The surface covered by the binder lay across several strands of a bacterial cupin type-2 domain-containing protein and spread onto the neighbouring loops. It was largely polar, with arginines and acidic residues set among prolines and valines.

Target sequence: MADGGMNVTKFEFKSHDSPDEVRAPDKTRVEVVRLAGFTLGRLNMEPGWRWSECVKPVVKTDSCQVSHVGYVVSGALTVRLNDGTEKTLKKGASYTIPPGHDAWVEGNERFVCIEVMSAEQYAKPA

Starting nanobody sequence: EVKLVESGGGLVQPGGSLRLSCAASGFTSSINLMGWYRQTPGKQRDLVADILSSGSTFYGDSVKGRFTISRDNTKNTVYLQMNSLKPEDTAVYYCAALAKYRTNNLYWGQGTQVTVSS

In silico complex, binder last:
């Protein structure tokens, strides 16, 4: 029996070059594509991007509280969890990042990733 | 009222050049992103180029190396230099913009036709 988790009943395709939504916080371009049951983002973060500098002023939390599931297309991103754990995500890595972190782009290459945003729609007990 | 006004479209032979301009007015905050999308009948609008207020650029794969986007932040104007034009570049080109702190839809111009034909 295949592992469960996804039931896709319709063949759909959309390009991130024709996204349903674009977001552009500082040093960032996000292309959002919505498919049946899933939202995917292609995130483009520029050299010098750091969550605590570019996003914190807008969302106004002490650290990023978003859960991330994604894949690195190119570039490198260092993630530091609130407990001090630190890892650098590089091209070809799949990742999950729990709430409570800061992050920054390493080096002079744009960081590009694909993230699954529909995970934010799951019901959560109080 | 937000308004985006395109100019510079037209008819050009293959291998030729055109320069598009788009002036933005009516925004109450800074414009984080300006750019160009294009559309042929029956298809979705595709990215041609975007540019952030920082100067960082994004290009569609089919136009890399041939098109150059630039912007003048003091005039809220974005430009697209289109070189080495091909018949497949024929489309309506739409100016697009996103204000700082907006989290949804791009603002759009009315479009300008570019036709590349002998």
């Amino acid at each position: 029996m295949a592992d469960g988790g996804m039931n896709v009943t319709k063949f759909e395709f959309k390009s991130h070059d024709s996204p349903d939504e674009v977001r552009a916080p500082d040093k960032t371009r996000v292309e959002v594509v919505r498919l049946a049951g899933f939202t995917l983002g292609r995130l483009n973060m520029e050299p010098g991007w750091r969550w605590s500098e570019c996003v914190k002023p807008v969302v106004k939390t002490d650290s990023c509280q978003v859960s991330h599931v994604g894949y690195v297309v190119s570039g490198a991103l260092t993630v530091r969890l609130n407990d001090g754990t630190e890892k650098t995500l590089k091209k070809g890595a799949s990742y999950t990042i729990p709430p409570g972190h800061d992050a920054w782009v390493e080096g002079n290459e744009r960081f590009v990733c694909i993230e699954v945003m529909s995970a934010e729609q799951y019901a959560k007990p109080a | 009222e937000v308004k985006l006004v395109e100019s510079g479209g037209g008819l050009v032979q293959p291998g030729g050049s055109l320069r598009l301009s788009c002036a933005a007015s009516g925004f109450t905050s800074s414009i984080n992103l300006m750019g160009w999308y294009r559309q042929t009948p029956g298809k979705q609008r595709d990215l041609v180029a975007d540019i952030l207020s920082s100067g960082s650029t994004f290009y569609g794969d089919s136009v890399k190396g041939r098109f150059t986007i630039s912007r003048d932040n003091t005039k809220n104007t974005v430009y697209l230099q289109m070189n080495s034009l091909k018949p497949e570049d024929t489309a309506v080109y739409y100016c697009a913009a996103l204000a700082k702190y907006r989290t949804n839809n791009l603002y759009w111009g009315q479009g300008t036709q570019v036709t590349v034909s002998s």

Numbering runs sequentially along each chain and follows no antibody scheme. All structures and binding outcomes here were computed predictions, and none was measured.

In the starting model, the nanobody's CDR2 met target K27, R29, N44, E46 and R110. CDR1 lay against target A24 and R29, CDR3 reached target V22, R23, A24 and V58, and the framework formed hydrogen bonds with target D17, S18 and R29. Each swap was made in the nanobody, on the best design so far, and judged against that design.

F58S brought a steep decline in predicted affinity from the starting design. In CDR2, the phenylalanine had rested against target R29, N44 and R110. Serine replaced its broad ring with a small hydroxyl-bearing side chain, and the model could no longer place the binder reliably. The lost packing was a likely cause.

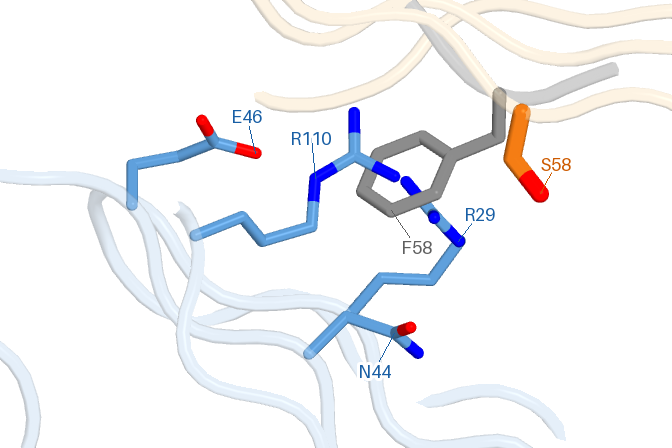
F58S is shown with target R29, N44, E46 and R110, the old side chain in gray, the new one in orange and the target residues in blue. Dashes in these pictures mark polar contacts in a single prediction; the text counts only contacts that most of the models share.

Following F58N, the target was predicted to be bound far more weakly than by the starting design. Asparagine is larger than serine and its amide can form hydrogen bonds, yet no dependable binding geometry emerged. A polar group was apparently a poor substitute for the ring, even among polar target residues.

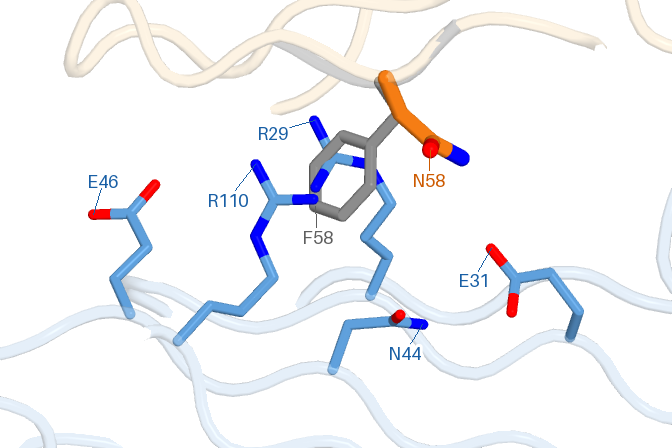
F58N is shown with target R29, E31, N44, E46 and R110.

The predicted outcome of D50E was a loss of binding. Binder D50, in CDR2, had lain against target R29 and formed a salt bridge with it. Glutamate kept both interactions, so the contacts alone did not explain the loss. Its extra methylene may have made the same charge pair harder to accommodate.

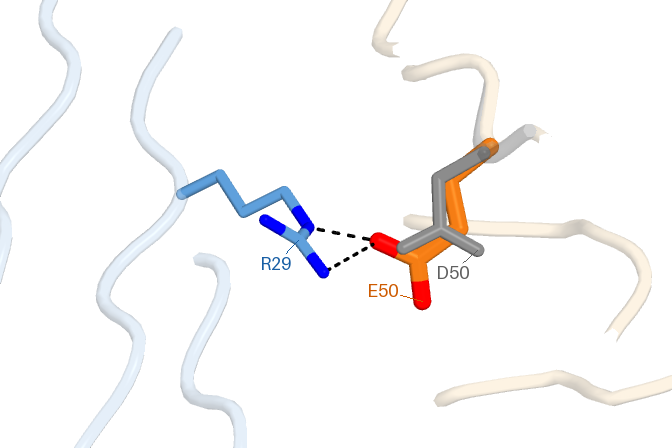
D50E is shown beside target R29.

In the model, binding after L52V moved sharply downward. This CDR2 leucine had leaned on target K27, whose long side chain offers hydrocarbon surface below its charge. With valine, the binder's position became uncertain. Valine is also hydrophobic, but it is shorter and branches next to the backbone, which suggested that reach or shape mattered here.

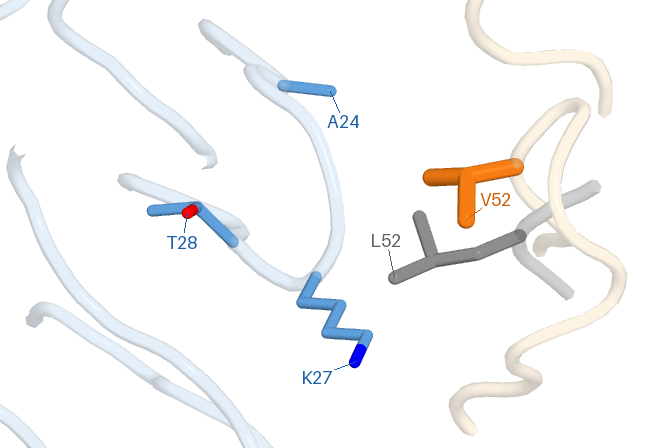
L52V is shown with target A24, K27 and T28.

The F58E variant was predicted to lose much of its affinity. A carboxylate could in principle pair with target R29 or R110, the arginines that the ring had touched, but the model found no convincing complex. Opposite charge seemed unable to replace a flat packing surface.

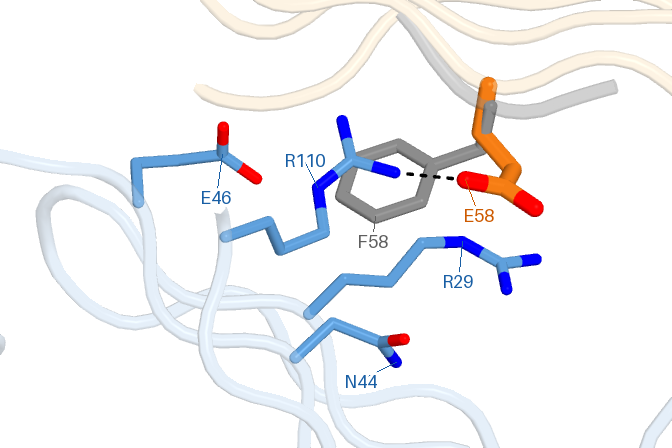
F58E is shown with target R29, N44, E46 and R110.

For D50Y, computed affinity fell far below that of the starting design. The swap removed the charge that had paired with target R29 and put a bulky ring in its place. Either change could have been responsible, and the resulting complex was too uncertain to distinguish them.

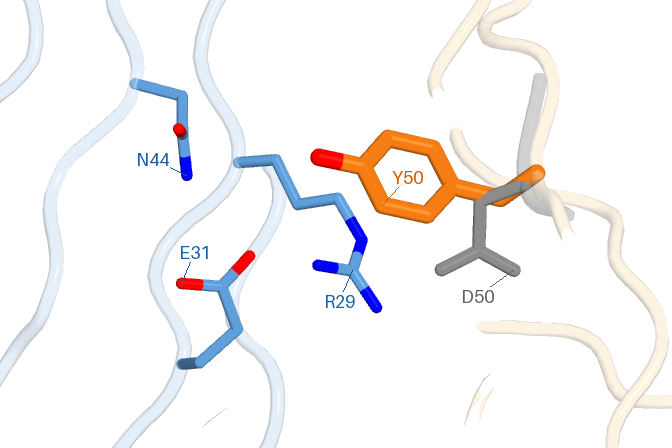
The D50Y variant is laid onto the earlier design's pose, with target R29, E31 and N44.

After F58L, the nanobody was expected to hold the target far less well. Leucine preserved the hydrophobic character of the position, but it gave no trustworthy arrangement against target R29, N44 and R110. This pointed to the aromatic ring itself, whose face can lie against an arginine's flat, charged guanidinium group in a way that a branched aliphatic chain cannot match.

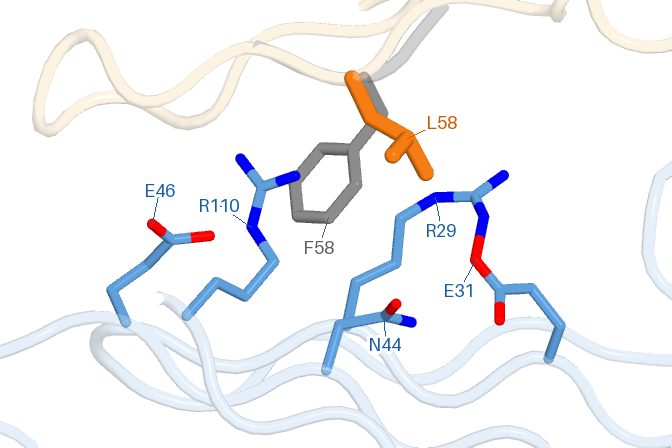
F58L is shown with target R29, E31, N44, E46 and R110.

D50S resulted in a large loss of predicted binding. Serine could not form the salt bridge with target R29, and the binder had no well-defined placement. Because so small a residue was unlikely to crowd the site, the missing charge was the simpler explanation. That reading also fitted the milder loss with glutamate, which had kept the charge.

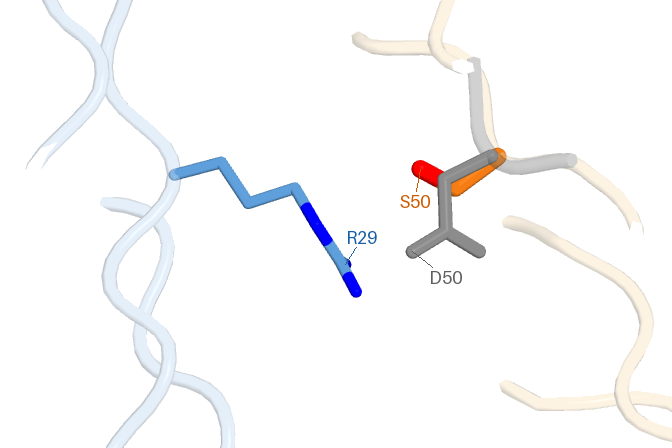
D50S is shown beside target R29.

According to the model, F58K sent binding steeply down. It removed the ring and introduced a positive charge where target R29 and R110 had been neighbours, and the complex could not be modelled with confidence. Repulsion may have contributed, although the losses with neutral and acidic replacements suggested that removing the ring was enough.

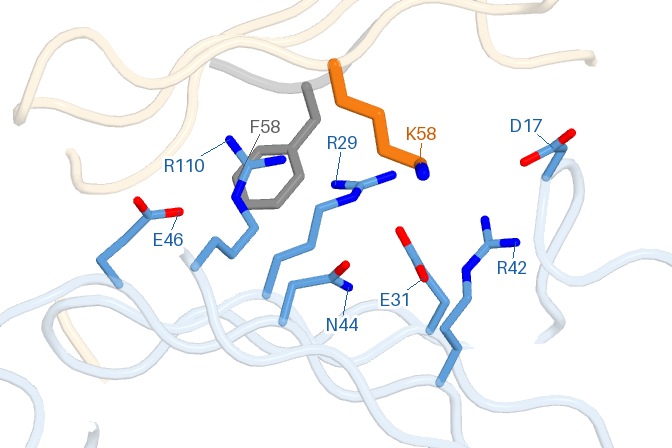
F58K is shown with target residues including R29, R42, N44 and R110.

The S56Y variant was expected to lose affinity relative to the starting design. In CDR2, the serine had touched target E46 and formed a hydrogen bond with it. Tyrosine still lay against E46 but gave up that bond, reaching instead to target P47 and bonding to its backbone. The new contacts apparently did not repay the cost of the exchange.

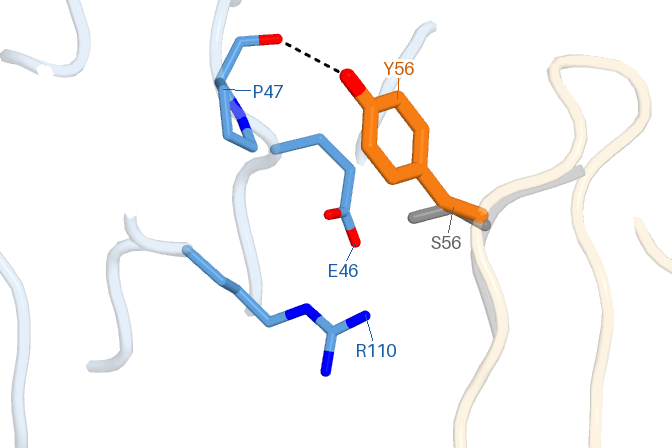
S56Y is shown with target E46, P47 and R110.

L98A improved predicted affinity over the starting design and was carried forward as the best design so far. The CDR3 leucine had pressed against target R23 and A24, whereas alanine made no lasting contact with the target. New contacts appeared elsewhere: binder N32 formed a hydrogen bond with the backbone of target P25, binder K100 settled against target D26, and binder Y101 met target P57. Trimming the leucine may have let CDR1 and CDR3 fit more closely around this part of the surface.

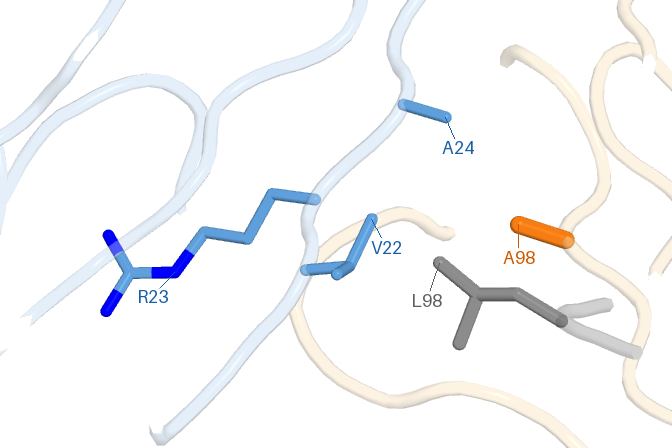
L98A is shown with target V22, R23 and A24.

Following F58S on the L98A background, predicted binding was far worse than for the best design so far. Where the ring had covered target R29, N44 and R110, serine only grazed the arginines. Binder L47 gained a contact with target R29, but hydrogen bonds were lost between binder S54 and target E46 and between binder T103 and the backbone of target A123. Removing the ring thus seemed to disturb the interface well beyond its own site.

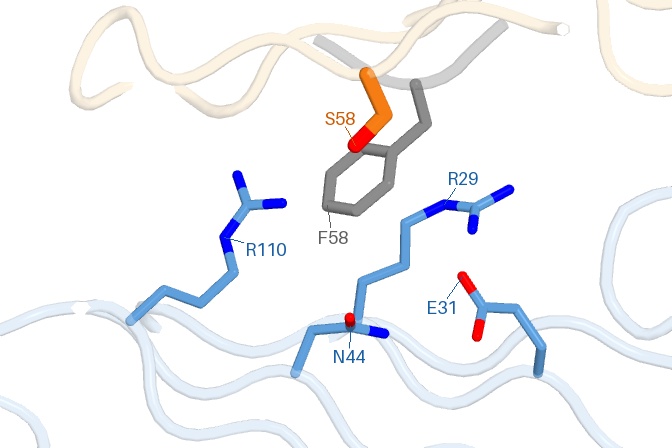
F58S is shown with target R29, E31, N44 and R110.

The outcome of S56W was a predicted gain in binding, and L98A+S56W became the best design so far. Serine's hydrogen bond with target E46 gave way to an indole lying across target N44, M45, E46, R110 and V112, while binder F58 ceased to contact R110. This broad packing probably outweighed what was lost. Tyrosine, tried before L98A, had reached toward target P47 instead, so the benefit seemed to depend on which patch the ring covered.

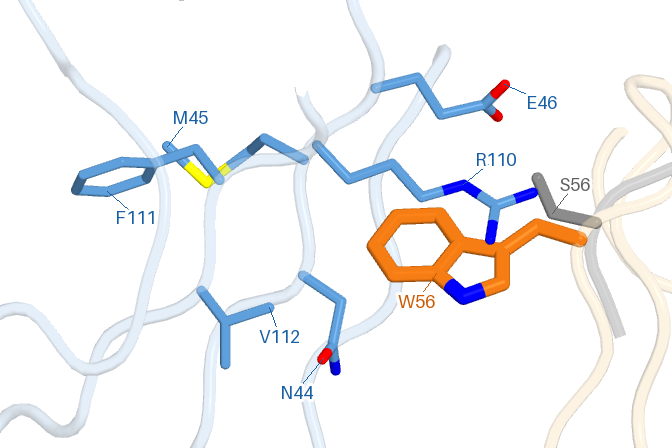
S56W is shown with target N44, M45, E46, R110, F111 and V112.

Modelled binding after F58S, now made in L98A+S56W, dropped far below that of the best design so far. The phenylalanine had still been resting on target R29 and N44, and without it the model settled on no reliable complex. Although binder W56 now covered target R110, it evidently had not made the neighbouring ring dispensable.

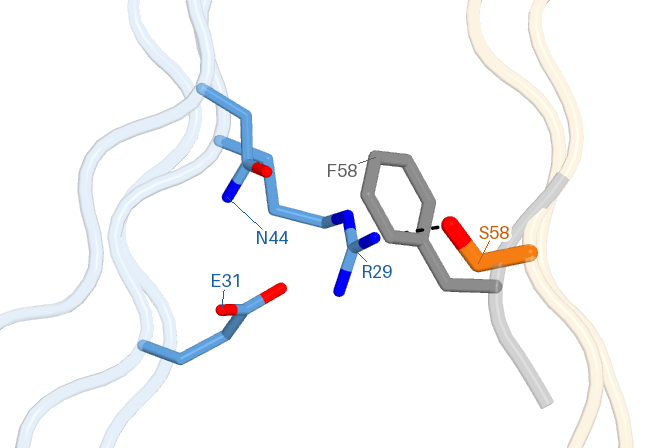
F58S is shown with target R29, E31 and N44.

The W56D variant was predicted to lose a great deal of affinity. Aspartate formed a salt bridge with target R110, and binder F58 regained its contact with that arginine. However, the wide footprint of the indole was gone, and the new carboxylate sat close to the negative charge of target E46. Lost packing and repulsion together probably cost more than the salt bridge returned.

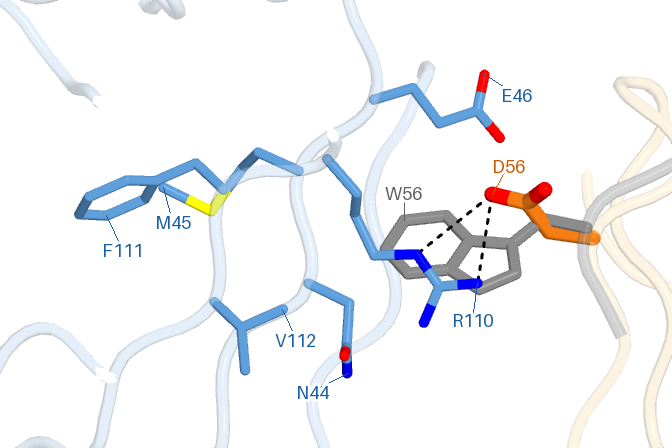
W56D is shown with target N44, M45, E46, R110, F111 and V112.

With N104G, predicted affinity improved on the best design so far, and the swap was kept. The CDR3 asparagine had only brushed target E21 and R23, whereas glycine formed a hydrogen bond from its own backbone to that of target A24. Binder A98 also came to rest against A24, while binder Y101 lost its contacts with target P57 and V58. Having no side chain, glycine allows close approach and unusual backbone angles, which may have let the two main chains meet.

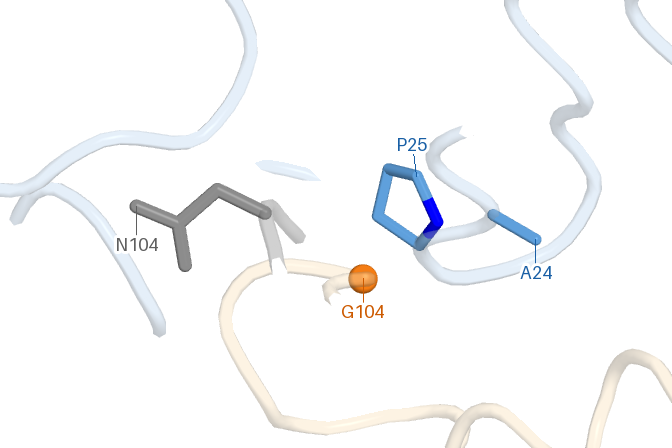
N104G is shown with target A24 and P25, the old binder laid onto the new pose.

The best design overall was L98A+S56W+N104G. It was predicted to bind far better than the starting nanobody, and its interface was modelled with confidence.

Final nanobody sequence: EVKLVESGGGLVQPGGSLRLSCAASGFTSSINLMGWYRQTPGKQRDLVADILSSGWTFYGDSVKGRFTISRDNTKNTVYLQMNSLKPEDTAVYYCAAAAKYRTGNLYWGQGTQVTVSS

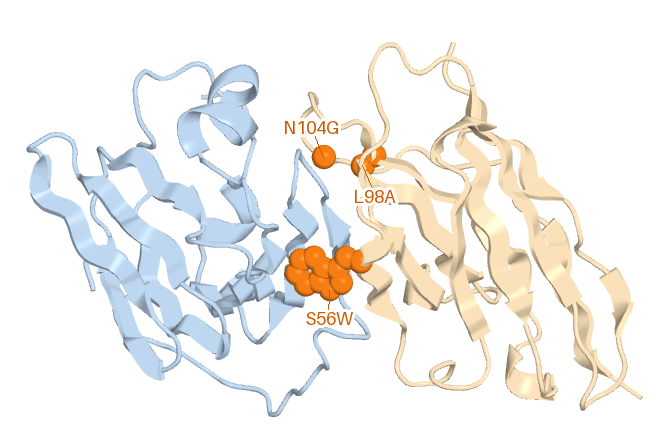
The whole final complex is shown with the target in pale blue, the binder in pale orange and the side chains that differ from the start as orange spheres.

The predictions favored a binder whose CDR2 fitted closely around target R29 and its neighbours. That meant a short acidic side chain at binder position 50 to pair with R29, and phenylalanine at 58 to lie against target R29 and N44, although no other aromatic residue was tried there. Leucine was preferred to valine at binder position 52, where it ended up against target R29 and E46. At binder position 56, tryptophan did best, spanning target N44, E46, R110 and V112.

In CDR3 the predictions favored small residues, alanine at 98 and glycine at 104, apparently because they gave access to the target's main chain from A24 to T28. Binder N32, K100 and G104 all formed hydrogen bonds with that stretch of backbone in the final model. The swaps to avoid in the binder were those that removed the ring at 58, lengthened or neutralized the acid at 50, shortened the leucine at 52, or put tyrosine or aspartate at 56. Charged as this surface was, the added charges that were tried did not improve predicted binding. The model preferred a well-fitted salt bridge to target R29, broad rings beside it, and loops compact enough to reach the target's backbone.